Redesigning a nanobody against NAD(P)H-dependent oxidoreductase subunit E

Our target is NAD(P)H-dependent oxidoreductase subunit E, from an Erysipelotrichaceae bacterium.

Here is the target sequence: MNDEERSLLIKLITSYEDDFLGVDQTSLLACLKDIQATFGLIPEEALSLMSTQLKTSPAILRGLILRSPSLRTETKVHTITLCNGERCSNRGSEAFIRSVEKALGISVGSKTKDGRFELKTQRCLHRCEFGINVNIDASEHTQMTLEKLLSELKKI

And here is the starting nanobody, our binder: EVQLQESGGGLVQAGGSLRLSCAASGSISGVEYMGWYRQAPGKQREVVAVIESDGTPYYVDSVKGRFTISRDNAKNTVYLQMNSLKPEDTAVYYCNVLYRTIKLTEEWGKGTLVTVSS

Computed backbone of the complex, before any changes:
């Protein structure tokens, strides 16, 4: 976000300071909607700026966005790459892929509803002899289980 | 996957006190915040107080100075101490939890009725 965009964002949030003296959800939601109308989405900087300027909880803002399907945040998409080659299939990769799809609620080739994760497959991750292999972005992981994968995703 | 159980509601005279509790059970790791909302008849559900994972509390202005939110992380329990209760505080009080497993998830309790008589 450049300096002109940041200044506009601060000015917009400032216009809500008189109408908001705490955790009034109506005013917070109106502010979030105005930000999205101006920028096309809700920039990550907006959450920290609103928290500071309007003296509110970041978690309240995240809850409002979660409950408001029309609002979109700036979210980095993390790519989870699952091995689907024949060598990996002999080690149970197909069943693993299905369990990951079920846990994330999406199919390979899709993103989670919150836009944080996407699933891809790749025929060879060059580690087939080390069990089930997964890349999370550039991070290489071997001997993966569903439980271990979900634990790693919670860290990011 | 997370279940919430509220307790502590009831009938109290104006000026009195009540203490609400909400225990979270199930797969509880990653709780980001716990809080209390309320819904009076004919009104929308509104936030009353929330407490962040680091213990930082936030209150709506109408309860500031009268209500205190706290949490016991070992028990995954949030409390709302309500003092100097007014008839305007009459509502169903709902426990709310935001937690993250692989995605941000919100859970609500069933609610506990607080009635403040004049």
């Amino acid at each position: 976000m450049n300096d002109e965009e940041r200044s506009l964002l601060i000015k917009l949030i400032t216009s809500y300071e008189d109408d908001f003296l705490g955790v009034d959800q109506t005013s917070l939601l109106a502010c979030l909607k105005d930000i999205q109308a101006t920028f096309g989405l809700i920039p990550e900087e907006a959450l920290s700026l609103m928290s500071t300027q309007l003296k509110t909880s970041p978690a309240i803002l995240r809850g409002l966005i979660l409950r408001s399907p029309s609002l979109r945040t700036e979210t980095k998409v993390h790519t989870i790459t699952l091995c689907n080659g024949e060598r990996c299939s002999n080690r149970g990769s197909e069943a693993f892929i299905r369990s990951v799809e079920k846990a994330l609620g999406i199919s390979v080739g899709s993103k989670t509803k919150d836009g944080r994760f996407e699933l891809k497959t790749q025929r060879c991750l060059h580690r087939c002899e080390f069990g089930i292999n997964v890349n999370i972005d550039a991070s290489e992981h071997t001997q993966m289980t569903l439980e271990k994968l979900l634990s790693e995703l919670k860290k990011i | 996957e997370v279940q919430l159980q509220e307790s502590g509601g009831g009938l109290v005279q104006a000026g009195g006190s009540l203490r609400l509790s909400c225990a979270a059970s199930g797969s509880i790791s990653g709780v980001e915040y716990m809080g209390w909302y309320r819904q009076a008849p004919g009104k929308q559900r509104e936030v009353v107080a929330v407490i962040e994972s680091d213990g930082t509390p936030y209150y709506v202005d109408s309860v500031k100075g009268r209500f205190t939110i706290s949490r016991d992380n070992a028990k995954n329990t949030v409390y709302l101490q309500m003092n100097s209760l007014k008839p305007e505080d009459t509502a169903v009080y709902y426990c709310n939890v935001l937690y993250r497993t692989i995605k941000l998830t919100e859970e609500w309790g069933k609610g506990t009725l607080v009635t403040v008589s004049s």

All the structures and binding effects that follow are computed rather than measured, so they may be mistaken.

We begin with E106Y, in the binder's CDR3 loop, which is predicted to diminish binding. The original Glu106 rests against the target's Arg67 and forms a salt bridge with it. The tyrosine version cannot be placed reliably, but a neutral ring cannot supply that charge pairing, which is the likely cost. The starting sequence remains the working design.

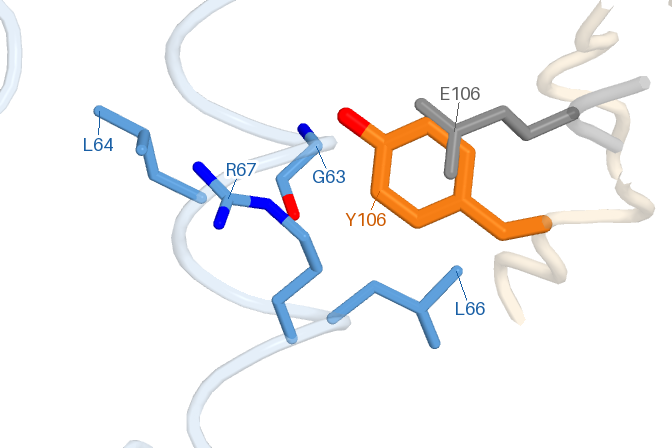
E106Y is shown near target Leu66 and Arg67, with the old side chain gray, the new one orange and the target's residues blue. In every panel, a dashed line is a polar contact in that particular model; only those that persist from model to model count as bonds in the text.

Also in CDR3, I102V leaves predicted binding about the same. The binder's Ile102 sits against a hydrophobic patch made of target Leu104, Leu150 and Leu153. We have no dependable contacts for valine, though a similar branched side chain, one carbon smaller, plausibly suits the same surface. We keep isoleucine.

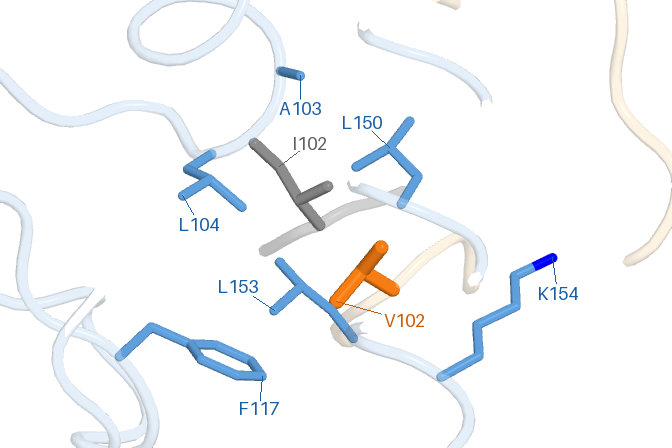
I102V appears with target Leu104, Leu150 and Leu153.

Over in CDR2, the swap E52M is predicted to diminish binding. The binder's Glu52 makes hydrogen bonds to target Ser57 and to the backbone of target Ala59. Where methionine would sit is uncertain, but it is a poor hydrogen-bond partner, so those polar links are probably missed.

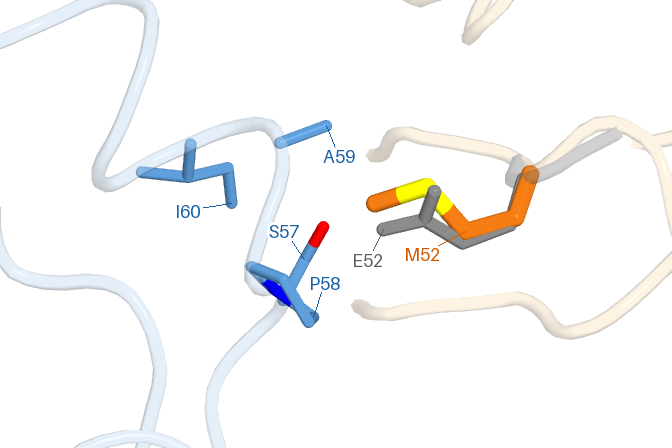
E52M is laid onto the earlier design's pose, beside target Ser57 and Ala59.

For Y58I, in the same loop, the prediction is diminished binding. The binder's Tyr58 lies along a target loop, touching Lys55, Thr56 and Ser57. No clear arrangement emerges for this design, so we can only infer that a compact isoleucine covers that stretch less well than a broad aromatic ring.

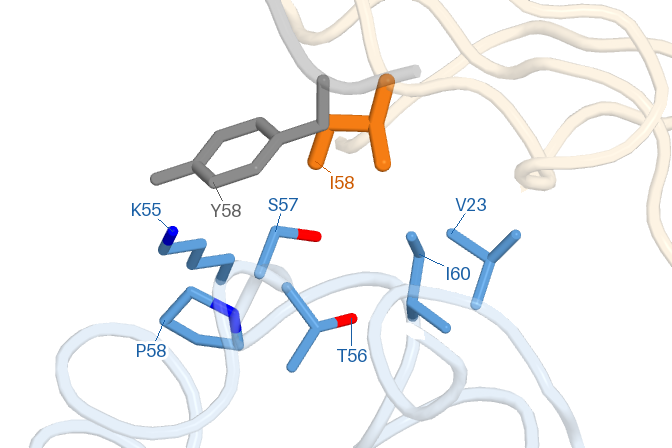
Y58I is seen against target Lys55, Thr56 and Ser57.

Now to CDR1, where Y33F makes little difference to predicted binding. The binder's Tyr33 touches target Ala59, and the swap removes only its hydroxyl. The phenylalanine's contacts are unresolved, but the result suggests that the hydroxyl contributes little. The working design is unchanged.

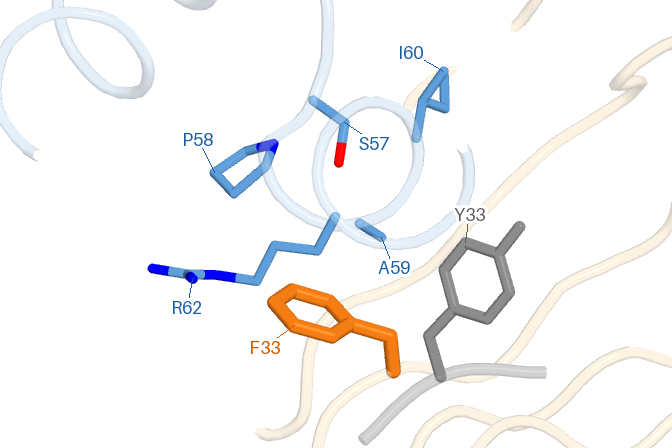
Y33F is drawn with target Ala59, Ile60 and Arg62.

The next design carries T101W, in CDR3, and is predicted to diminish binding. The binder's Thr101 only grazes target Lys154. Tryptophan offers far more surface, yet this design finds no trustworthy placement. Perhaps the ring crowds the interface or disturbs the loop; the contacts do not tell us.

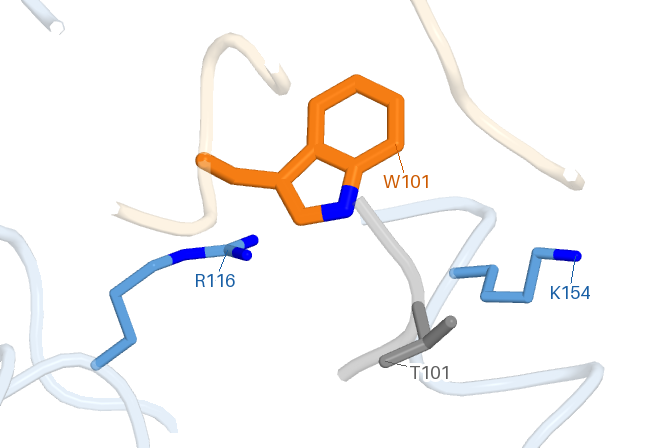
T101W is overlaid on the earlier design's pose, near target Arg116 and Lys154.

Back in CDR1, Y33D is predicted to boost binding. The binder's Asp33 keeps the contact that tyrosine had with target Ala59 and adds a salt bridge to target Arg62. Its neighbours gain too: binder Glu52 also pairs with Arg62, binder Val50 reaches target Ala59, and binder Tyr58 reaches target Ile60. Meanwhile, the binder's Arg100 no longer lies close to the like charge of Arg62. Negative charge seems to suit this part of the target, and Y33D enters the working design.

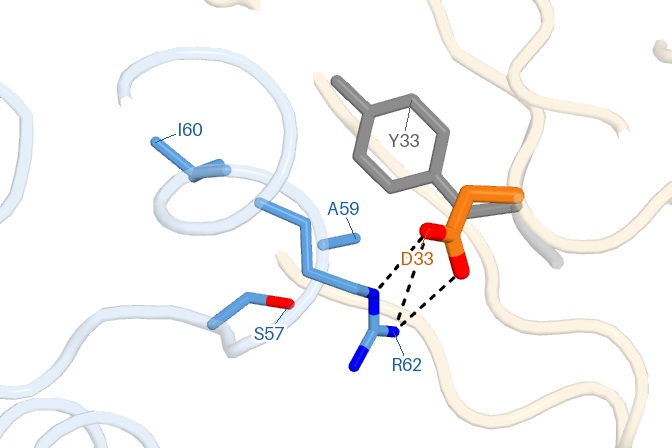
Y33D is shown beside target Ala59 and Arg62.

On that background, the CDR2 swap V50Q is predicted to diminish binding sharply. The binder's Val50 nestles against target Ala59 and Ile60, both nonpolar. The new design's geometry is uncertain, but glutamine is longer and polar, which looks like a poor match for that small hydrophobic surface.

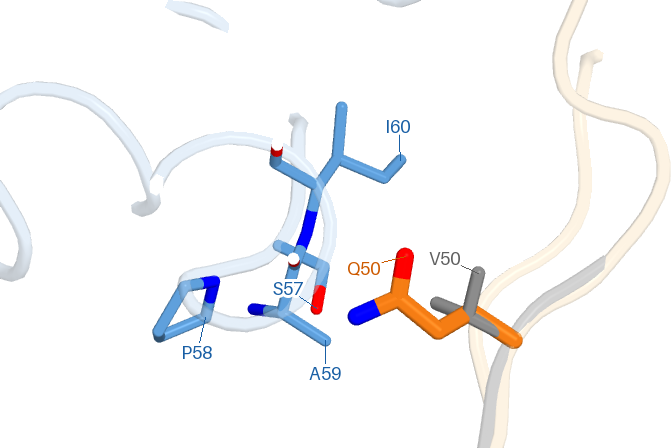
V50Q is laid onto the earlier design's pose, next to target Ala59 and Ile60.

What about D33N, in CDR1? It is predicted to diminish binding. Asparagine has nearly the shape of the binder's Asp33 but lacks the charge that pairs with target Arg62. Even without a reliable structure, this close comparison suggests that the charge matters beyond simply having a small side chain. Aspartate stays.

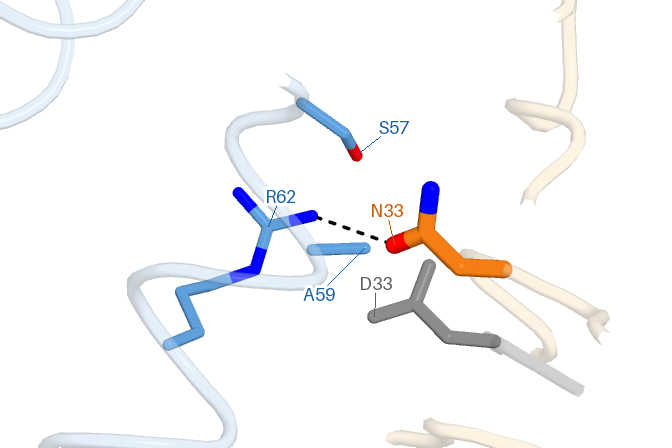
D33N appears with target Ser57, Ala59 and Arg62.

With I102L, in CDR3, predicted binding is essentially unchanged. Where the binder's Ile102 leans on target Leu104, Leu150 and Leu153, leucine only brushes target Arg116 and Leu153. The contacts do not explain why that looser fit carries no clear penalty. Together with valine, it suggests some tolerance among aliphatic side chains, and we stay with isoleucine.

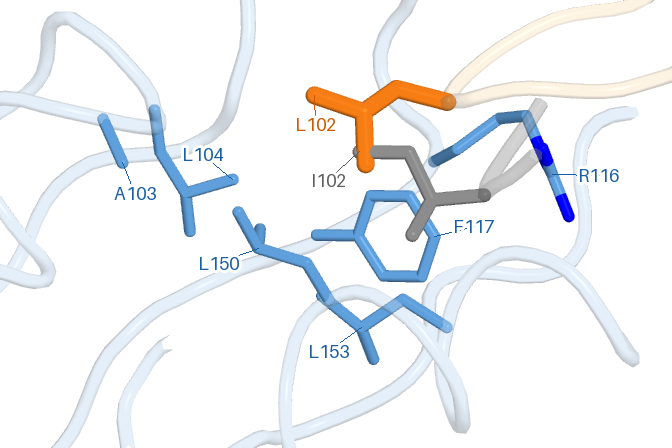
I102L is drawn among target Leu104, Arg116, Leu150 and Leu153.

The CDR1 swap S29R is predicted to diminish binding greatly. The binder's Ser29, hydrogen-bonded to target Lys154 in the starting design, now touches it only lightly. We cannot say where arginine ends up, but a long, positive side chain beside a lysine could bring both crowding and repulsion.

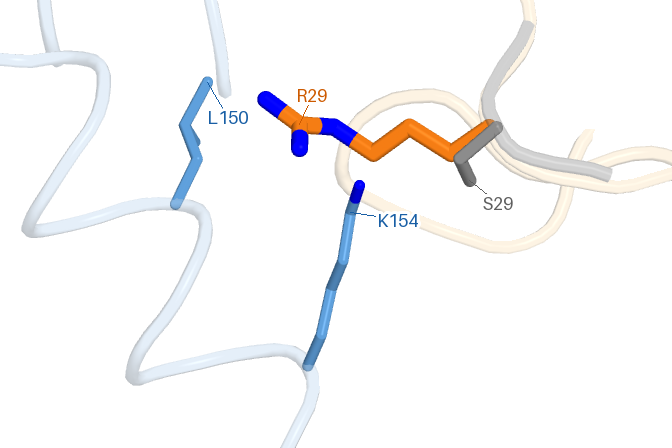
S29R is overlaid on the earlier design's pose, near target Leu150 and Lys154.

Next comes V50I, in CDR2, which is predicted to diminish binding by a wide margin. Isoleucine preserves the hydrophobic character of binder Val50 and adds just one carbon, yet the design has no well-defined placement. Since glutamine also fares badly, the simplest inference is that space against target Ala59 and Ile60 is tight, whatever the polarity.

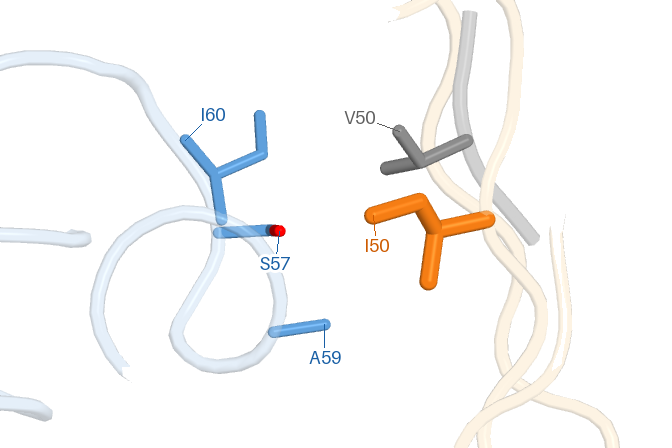
V50I is shown with target Ser57, Ala59 and Ile60.

Reversing a CDR1 charge with D33K is predicted to diminish binding severely. The binder's Asp33 touches target Ala59 and bridges to target Arg62, whereas lysine would offer that arginine another positive charge. Its actual position is unresolved, but the series fits an electrostatic reading: the acid does best, neutral side chains do less well, and the base brings a large loss.

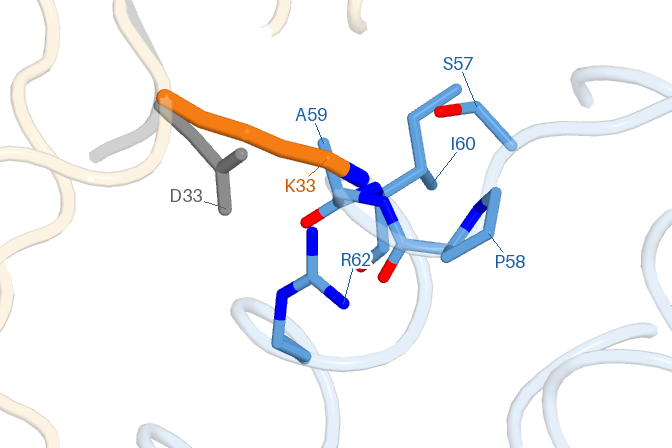
D33K is laid onto the earlier design's pose, beside target Ala59 and Arg62.

In CDR3, E106D is predicted to boost binding. The binder's shorter Asp106 retains the salt bridge to target Arg67, while its packing moves from that arginine to target Leu66. The whole binder shifts. Its Arg100 leaves the like-charged target Arg116, gaining a salt bridge to target Glu44 and a hydrogen bond to target Thr73, and its Leu104 meets target Ile65. Binder Tyr58 and Val60 both lose touch with target Val23.

Recall that tyrosine at this position removes the charge. Aspartate keeps it on a shorter arm, which may allow a better overall seating. The working design now carries Y33D and E106D.

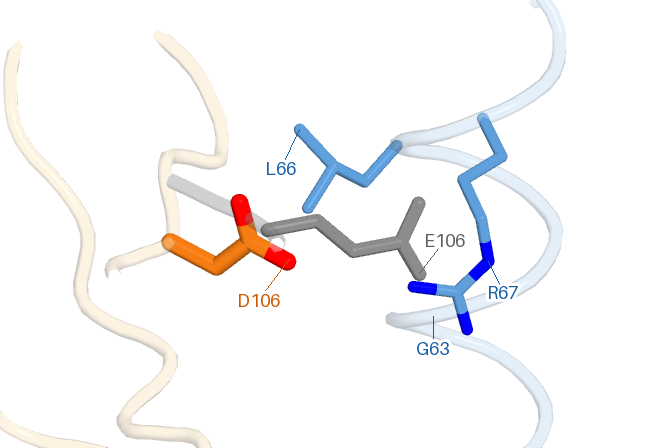
E106D is seen with target Gly63, Leu66 and Arg67.

The same shortening in CDR1, E32D, is predicted to diminish binding. In the working design, binder Glu32 forms a salt bridge with target Arg62; aspartate makes no lasting contact, probably because it falls short. The binder shifts again. Its Arg100 gives up target Glu44 and Thr73 and returns toward target Arg116, and its Leu104 loses target Ile65, although its Trp108 gains contact with target Arg67. We keep glutamate.

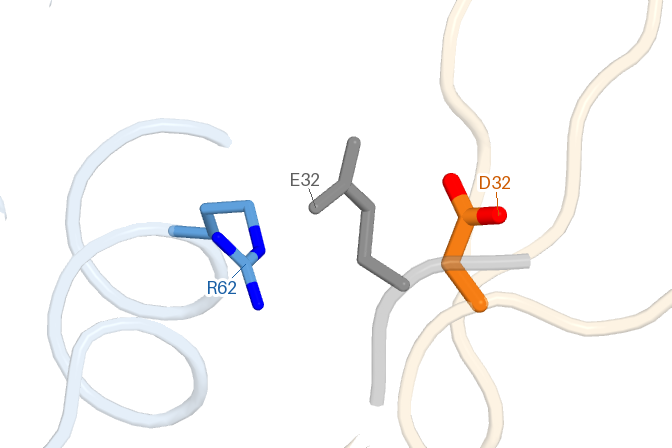
E32D is drawn with target Arg62.

Turning to CDR3, K103V is predicted to boost binding substantially. The binder's Lys103 has no consistent partner, whereas valine settles against target Leu104, Thr112 and Asp114. As the binder repositions, its Asn96 hydrogen-bonds to target Arg67, its Leu98 meets target Leu66, and its Arg100 trades target Glu44 and Thr73 for a salt bridge with Asp114. Binder Glu52 loses contact with target Pro58.

A compact, nonpolar side chain apparently lets the loop lie against a surface that the flexible, charged lysine leaves unused, though the rearranged neighbours may share in the gain. K103V joins the working design.

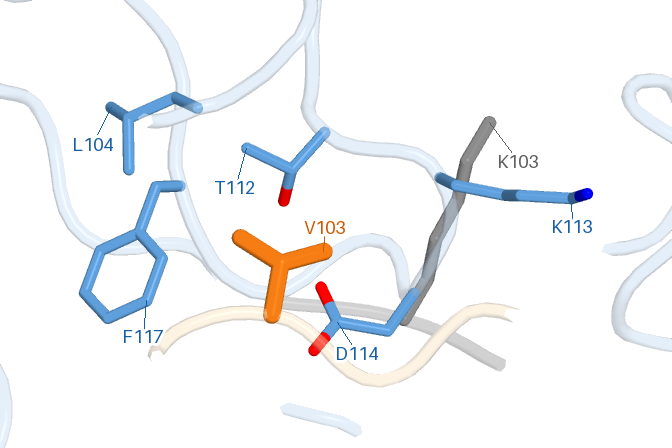
K103V is shown near target Leu104, Thr112 and Asp114, with the old binder laid onto the new pose.

In this new setting we revisit V50Q, in CDR2, and it is predicted to diminish binding. Glutamine touches target Ala59 and Ile60, just as valine does. The losses appear elsewhere: binder Asn96 drops its hydrogen bond to target Arg67, and binder Leu98 comes away from target Arg62 and Leu66. The penalty is milder than before, but it again suggests that a larger residue here unsettles the fit. Valine stays.

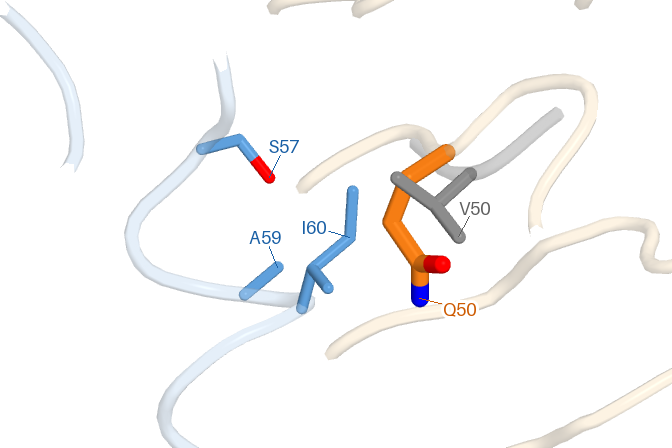
V50Q appears beside target Ser57, Ala59 and Ile60.

The best design overall therefore combines Y33D, K103V and E106D. It is predicted to bind far better than the starting nanobody, with moderate confidence in the modelled interface.

Here is its sequence: EVQLQESGGGLVQAGGSLRLSCAASGSISGVEDMGWYRQAPGKQREVVAVIESDGTPYYVDSVKGRFTISRDNAKNTVYLQMNSLKPEDTAVYYCNVLYRTIVLTDEWGKGTLVTVSS

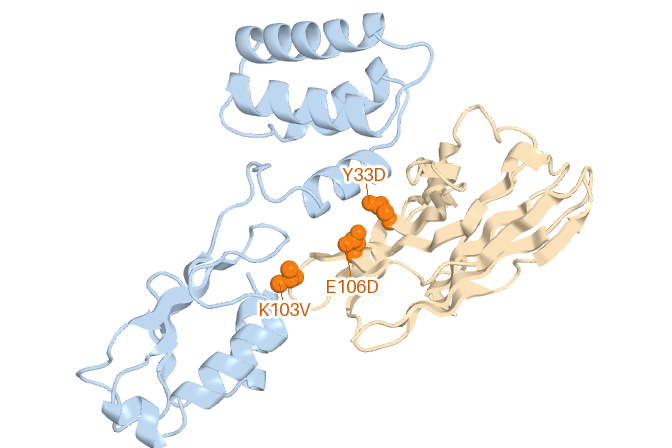
The whole final complex is shown with the target pale blue, the binder pale orange, and the side chains changed by Y33D, K103V and E106D as orange spheres.

So what does this target want from a binder? The predictions favor acids facing its arginines: binder Asp33 and Glu52 at target Arg62, and binder Asp106 at target Arg67, where it also pairs with target Lys113. Binder Asn96 and Trp108 support the Arg67 contact with a hydrogen bond and ring packing. The acid's length depends on the site, with aspartate preferred at binder position 106 and glutamate, in the setting tested, at 32.

They also favor closely fitted nonpolar contacts. That means a small valine at binder position 50 against target Ala59 and Ile60, and another at 103 against target Leu104, Thr112 and Asp114. The ring of binder Tyr58 covers target Thr56, Ser57 and Ile60, while binder Leu98 lies along the helix bearing target Arg62 and Leu66. Binder Ile102 occupies the patch around target Leu150 and Leu153, and valine or leucine serves about as well in the earlier designs.

Finally, the predictions argue against enlarging binder position 50, removing the acids at 33, 52 or 106, trading the ring at 58 for isoleucine, or placing tryptophan at 101. They weigh especially heavily against long, positive side chains at binder positions 29 and 33, where the target already presents positive charges of its own.